A nanobody against Aliidiomarina SufE

The starting design is a 118-residue nanobody that sits against a mostly helical face of SufE, an Fe-S metabolism protein from Aliidiomarina, using all three CDRs and a little framework. The structures here are computed, as is every gain or loss in binding, and none has been checked by experiment.

Target sequence: MTWPTADEIQTSLQQANGWEARYRLLLQWARHLTAEDLAERSNDNYVDGCEAAVWLDYTVKSDATLYFQADSESRLIRGLLVVLFAPLQNQTPATIANFDFNAWLTTCQLTHQLTPSRTNGLYQITLRAQALSRSLQP

Starting nanobody: QVQLVEYGGGSVQAGGYLRLSCVASGSWDSLVLTGWYRQAPGKERELVASITDDGLTFYADSVKGRFTISRDNAKNTVYLQMNSLKPEDTAVYYCAAMSDDHDDYNYWGQGTQVTVSS

Backbone model:
């Protein structure tokens, strides 16, 4: 299975009738995030500051775009990772470093449905992804 | 595989309370979403409440503040506490669950009747 596109995610979340339907979409998308996408769970790829454990890694493709790998102990967080990284997959480090995650989550209608601790955890993940992308720029 | 069995249905007067139990047998740990639907005669089955495997809850607007869903992992059971019952709550209540290898609810119980008389 492949990651949903950002457009597919936005459309599905905006069309969902109520927040239980949105959480079912997150759980469905979590099925697409498999352990095979992340080579290992290690201290080096662990993202500190999240309520549940999260691991983040990446591959630089031959065309100089990035492909992120991520995992979490929480099935809901795995679904949120699919949403967070869909617009970043196969993008350049510069595009990722300048990406407006707050605008993206607002477009997806997810910001008001998350607890403060989950919102902060997602922010730490975005900070980590953008820091990695800045380090890969000349 | 999972089998779901509902308990606790019955008849009560308006303003009363009931507690429904849904006992799961089989692969409890594979369930990512468990909840309750209800169906009144001539109506479509509707969501009442659901709970994720990590404890996040959802409620239909019509039951919010009156019903509470909870789960007990030691007993593989999901509960629905129904307070301040109204005649409009009269329906067959179905336990439902979604496993992590499916895209929608794929396990359903046989249903238990709840009747609220005025």

Numbering is sequential along each chain and follows no antibody scheme. CDR1 lies over the target's Arg24, Leu27 and Arg75. CDR2 covers target Trp19, Glu20 and Tyr23 and reaches Ser74 and Arg75, while the acidic CDR3 forms salt bridges with target Arg24 and Arg31. Each trial makes substitutions in the parent, the best nanobody so far, and is compared with it.

Trial 1 is D101R + D104E in CDR3, where the backbone of Asp101 hydrogen-bonds to target Arg31 and Asp104 forms a salt bridge with target Arg24. Predicted affinity decreases, and the variant cannot be placed reliably. An added arginine may be repelled by this basic surface, though the longer glutamate could also be responsible.

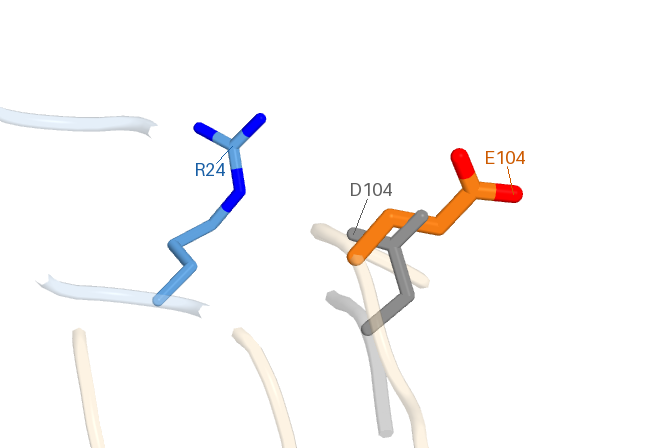
D104E beside target Arg24, with the old side chain in gray, the new one in orange and target residues in blue. Only one of the repeated predictions is pictured each time, with dashes for its possible hydrogen bonds; the text follows the consensus of the predictions, so the two can differ.

Trial 2, H102S, replaces a CDR3 histidine that only grazes target Arg31. It is predicted to be neutral, and the parent stays. Ser102 makes a backbone hydrogen bond to Arg31, but the binder's Asp53 loses its salt bridge with target Arg75, so the effects may cancel.

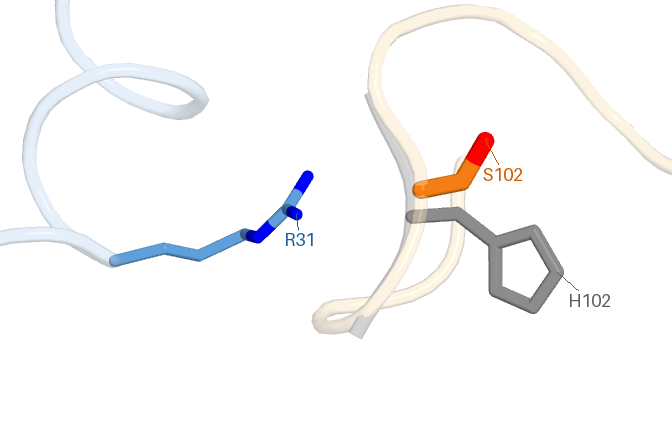
H102S beside target Arg31.

Trial 3 is T52S, at a CDR2 threonine with no consistent target contact. The variant ranks higher and becomes the parent. Ser52 packs against target Tyr23, and the binder's Met98 picks up target Arg24. Removing the methyl branch probably lets the loop settle closer to the tyrosine ring.

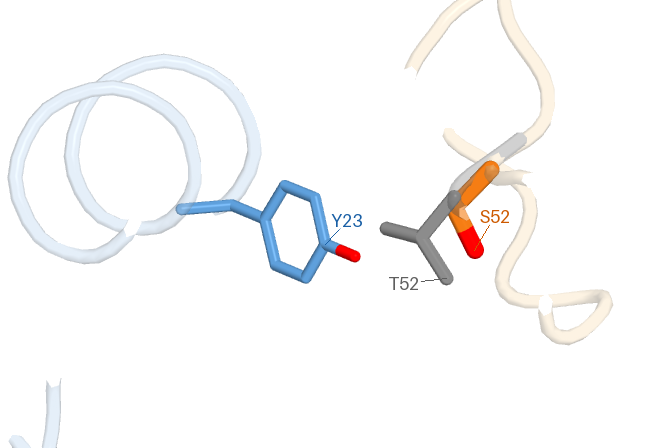
T52S beside target Tyr23.

Trial 4 combines V32A + H102S. Val32 in CDR1 rests on target Leu27 and Arg75, and His102 again skims Arg31. The result is a predicted gain, and both substitutions carry forward. Ala32 keeps the valine's partners, and Ser102 bonds to Arg31 through its backbone. The binder's Asp29 and Asp53 gain contacts with target Arg75, and Asp54 with Ser74. H102S alone was neutral in the earlier parent, which suggests the smaller alanine helps the loops seat, although V32A is never tested alone.

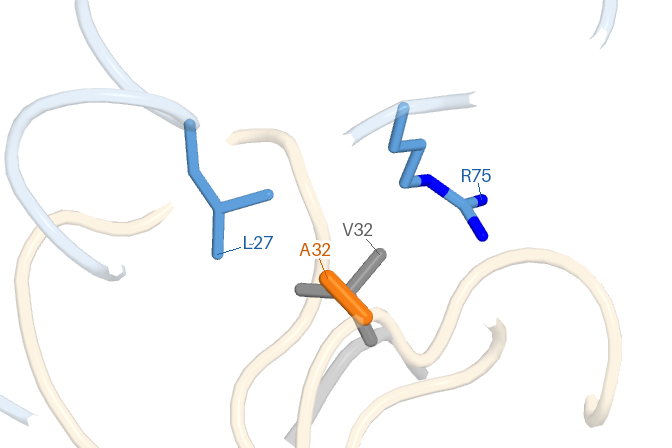
V32A with target Leu27 and Arg75.

Trial 5 is L33I + D53N + L56V. Leu33 in CDR1 packs against target Tyr23 and Arg24. In CDR2, Asp53 pairs with target Arg75, and Leu56 touches Trp19, Tyr23 and Leu76. Predicted affinity decreases sharply, with no dependable binding mode. Asparagine gives up the charge and both leucines become beta-branched, any of which could disturb the fit.

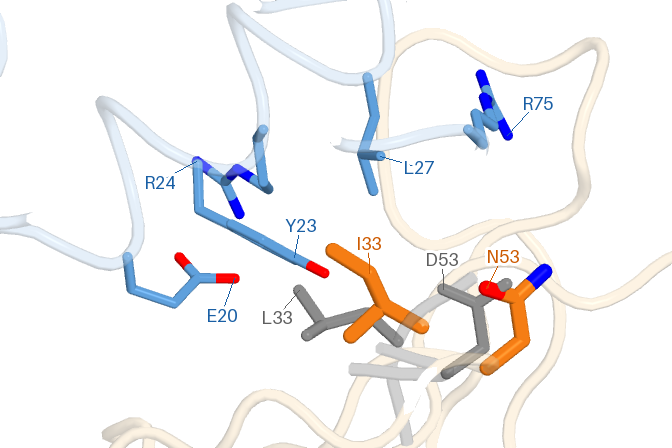
L33I and D53N near target Tyr23, Arg24, Leu27 and Arg75.

Trial 6 makes L56I alone, at the leucine lying against target Trp19, Tyr23 and Leu76. The ranking is essentially unchanged, so Leu56 is retained. Ile56 touches only Tyr23, and the binder's Asp54 lets go of target Leu76 and Arg118, while Met98 gains Leu27. That new packing may offset the losses.

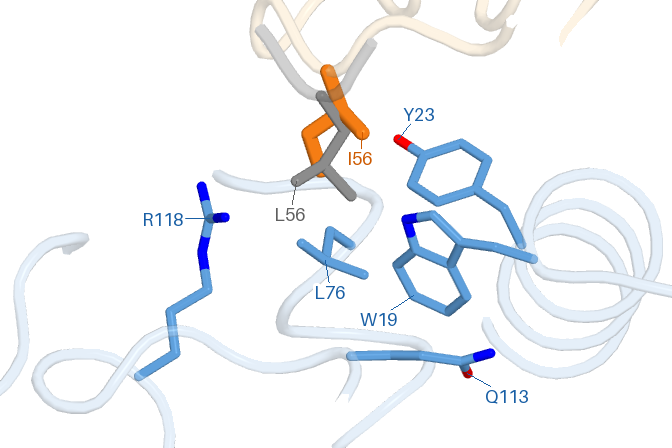
L56I near target Trp19, Tyr23, Leu76 and Arg118.

Trial 7, S50G + S52A, removes two CDR2 hydroxyls. Ser50 hydrogen-bonds to target Glu20, and Ser52 sits against Tyr23. This variant is expected to be a weaker binder and is dropped. Ala52 still meets Tyr23, but Gly50 makes no lasting contact. The binder's Asp54 trades its hydrogen bonds to target Ser74, Leu76 and Arg118 for a salt bridge with Arg118, and Met98 gains Leu27. The lost hydrogen bonds plausibly outweigh these additions.

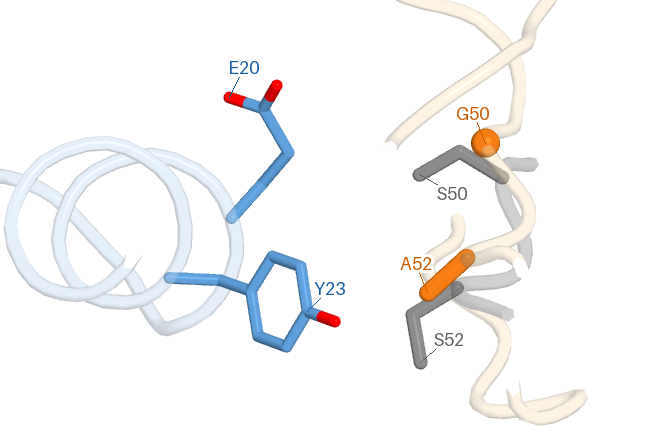
S50G and S52A with target Glu20 and Tyr23.

Trial 8 is L33Y + S52F + D104E. Leu33 and Ser52 both contact target Tyr23, and Leu33 and Asp104 both contact Arg24. A large predicted loss follows, and no convincing complex emerges. Two new rings probably crowd Tyr23, though D104E may contribute.

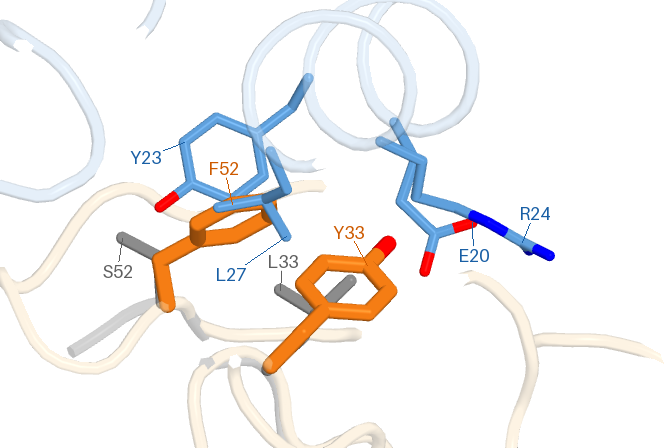
L33Y and S52F laid onto the parent's pose, near target Glu20, Tyr23, Arg24 and Leu27.

Trial 9 makes D53W + L56Q + F58H in CDR2. Asp53 pairs with target Arg75, while Leu56 and Phe58 cover Trp19 and Tyr23. The variant ranks far lower, and its placement is uncertain. Losing the acid while making the aromatic patch's cover more polar is a likely explanation.

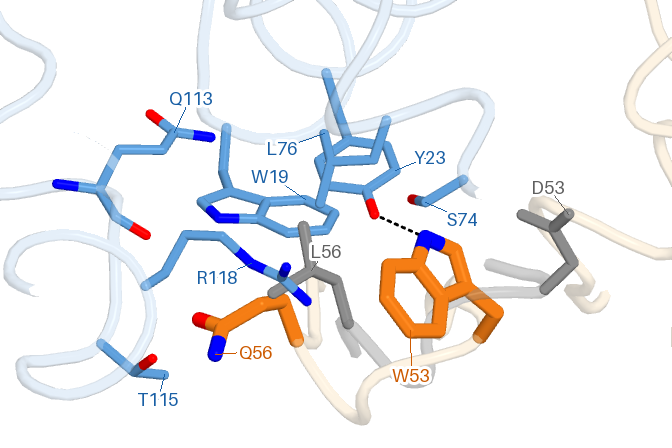
D53W and L56Q near target Trp19, Tyr23, Ser74 and Leu76.

Trial 10, L33F + D53G + F58V, changes the leucine on target Tyr23 and Arg24, the aspartate on Arg75, and the phenylalanine on Trp19, Glu20 and Tyr23. The combination is predicted to be strongly deleterious, and it yields no trustworthy pose. Glycine cannot form the salt bridge and valine offers less surface than a ring, but their effects cannot be separated from the added bulk at 33.

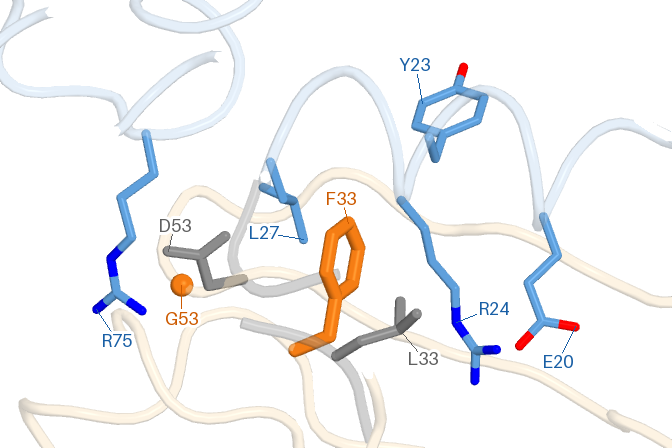
L33F and D53G near target Tyr23, Arg24, Leu27 and Arg75.

Trial 11 is S52T + D54T + D100R. Ser52 meets target Tyr23, and Asp54 hydrogen-bonds to Ser74, Leu76 and Arg118. Asp100 in CDR3 has a salt bridge with target Arg75 and a backbone bond to Arg31. Predicted affinity falls steeply, leaving the binding mode unresolved. Thr52 was compatible with the starting pose, so I suspect the removal of two acids, especially the charge reversal beside Arg75.

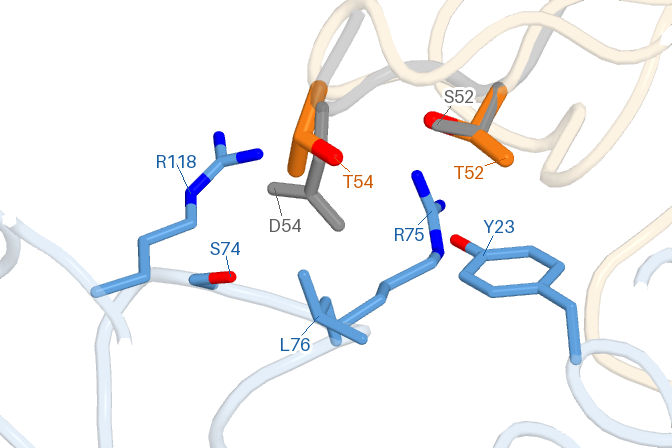
S52T and D54T laid onto the parent's pose, near target Tyr23, Ser74, Arg75, Leu76 and Arg118.

Trial 12, L31I, alters a CDR1 leucine that just brushes target Arg75. Predicted affinity holds level, and the parent is kept. Ile31 is equally peripheral, which is probably why the branching matters little.

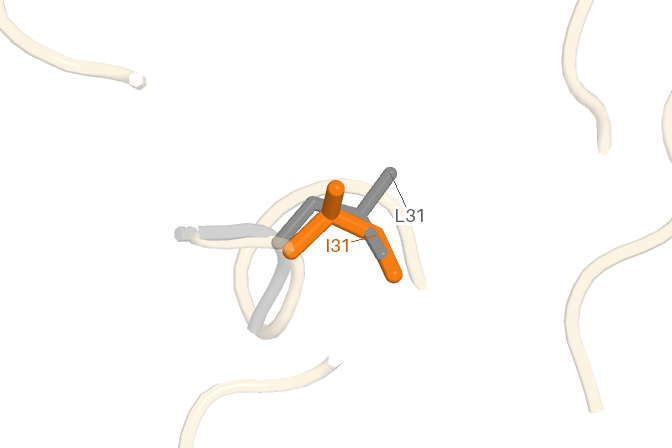
L31I, with no target residue close enough to be drawn.

Trial 13 is S52F + F58P + D100L. Ser52 and Phe58 share target Tyr23, and Asp100 engages Arg75 and Arg31. The variant is expected to be a much weaker binder, and it has no credible pose. A ring at 52 could clash, proline at 58 could distort the strand, and leucine cannot pair with a charge.

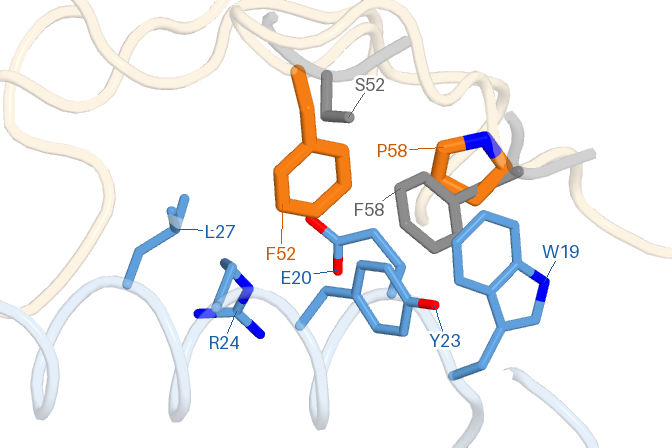
S52F and F58P near target Trp19, Glu20 and Tyr23.

Trial 14 brings T34I + D54E + S99T. Thr34 in CDR1 and Ser99 in CDR3 have no persistent target contacts, whereas Asp54 bonds to target Ser74, Leu76 and Arg118. Predicted affinity increases, and all three enter the parent. Glu54 packs against and hydrogen-bonds to Ser74, bonds to the backbone of Arg75 and Leu76, and forms a salt bridge with Arg118. Its extra methylene seems to let it reach the loop and the arginine together. Ile34 and Thr99 still make no steady contact but may shape the binder's loops, so the credit remains shared.

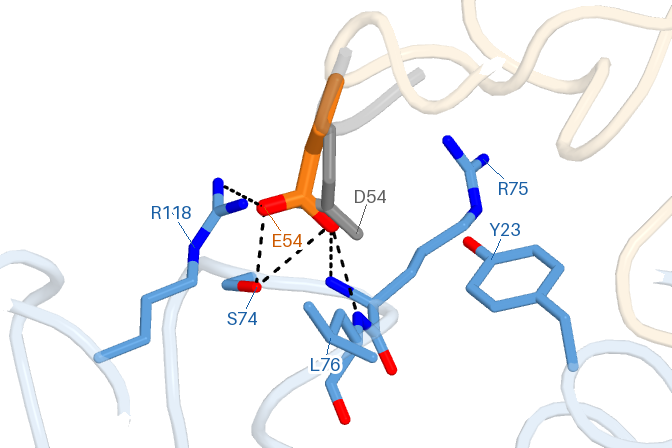
D54E near target Ser74, Arg75, Leu76 and Arg118.

Trial 15 is E54S + F58Y + D104T. Glu54 and Asp104 pair with target Arg118 and Arg24 respectively, and Phe58 lies on Trp19, Glu20 and Tyr23. The predicted loss is large, with no reliable placement. Neither serine nor threonine can sustain a salt bridge, which may suffice as an explanation, so the effect of Tyr58 is unknown.

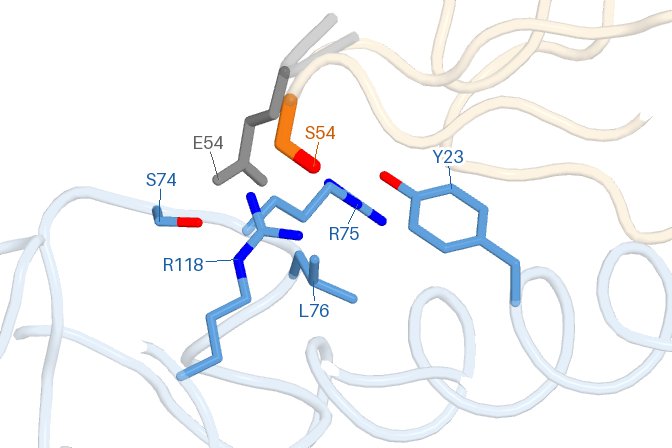
E54S near target Ser74, Arg75, Leu76 and Arg118.

Trial 16, S30P + D100V, changes a CDR1 serine at the fringe of target Arg75 and the aspartate paired with that arginine. It ranks lower and is set aside. Pro30 has no regular contact, and Val100 only skims target Arg31 and Arg75. The binder's Asp29 loses its bond to Arg75, and Ala32 lifts off Leu27 and Arg75. The missing salt bridge and a proline-distorted CDR1 could each contribute.

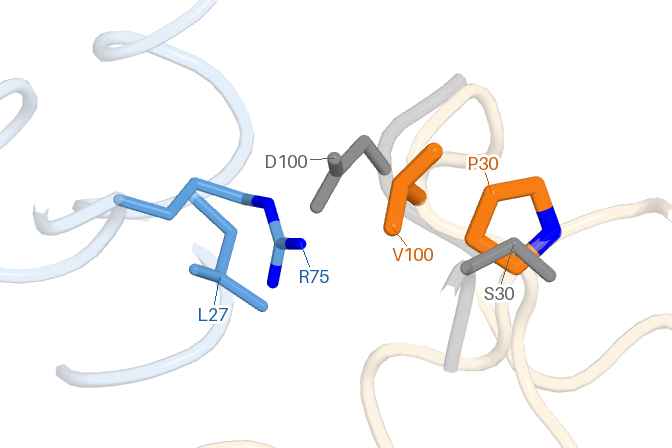
S30P and D100V with target Leu27 and Arg75.

Trial 17 is D53E + E54K + D101P. Asp53 pairs with target Arg75, Glu54 spans Ser74, Leu76 and Arg118, and Asp101 now only grazes Arg31. These substitutions are predicted to be severely deleterious, and the complex is poorly defined. Lysine would put a positive charge between two target arginines, a likely cause, though the other changes may add to it.

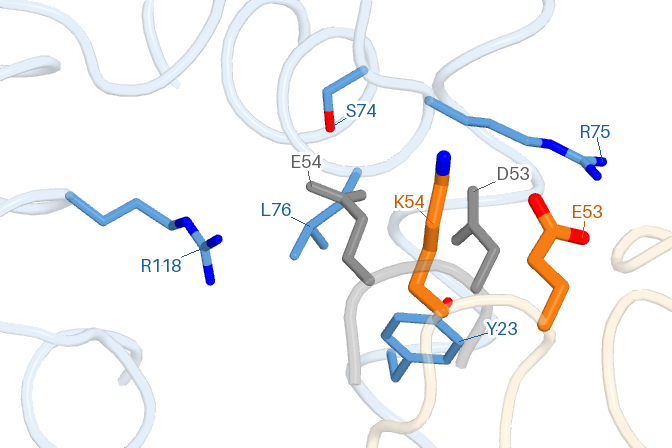
D53E and E54K near target Ser74, Arg75, Leu76 and Arg118.

The best design overall comes from trial 14 and carries V32A + T34I + T52S + D54E + S99T + H102S. It ranks far higher than the start, with moderate confidence in its predicted interface.

Final nanobody: QVQLVEYGGGSVQAGGYLRLSCVASGSWDSLALIGWYRQAPGKERELVASISDEGLTFYADSVKGRFTISRDNAKNTVYLQMNSLKPEDTAVYYCAAMTDDSDDYNYWGQGTQVTVSS

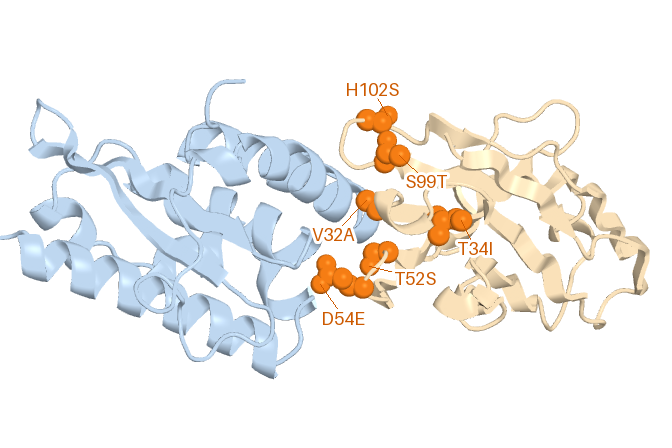
The final complex, with the target in pale blue, the binder in pale orange and side chains that differ from the start as orange spheres.

For this target, the predictions favor acids facing its arginines: binder Asp53 and Asp100 at Arg75, Glu54 at Arg118 and the Ser74 loop, Asp103 at Arg31, and Asp104 at Arg24. They favor a hydrophobic cover over target Trp19, Tyr23 and Leu27, supplied by binder Leu33, Phe58 and leucine or isoleucine at 56. Small residues suit the close approaches, with alanine at binder position 32 and serine at 52, and the hydroxyls of Ser50 and Tyr105 offer partners for target Glu20. They disfavor neutralizing or reversing the interface acids, adding rings at 33 or 52, and giving up Phe58, although these warnings all come from combined substitutions and none convicts a single residue.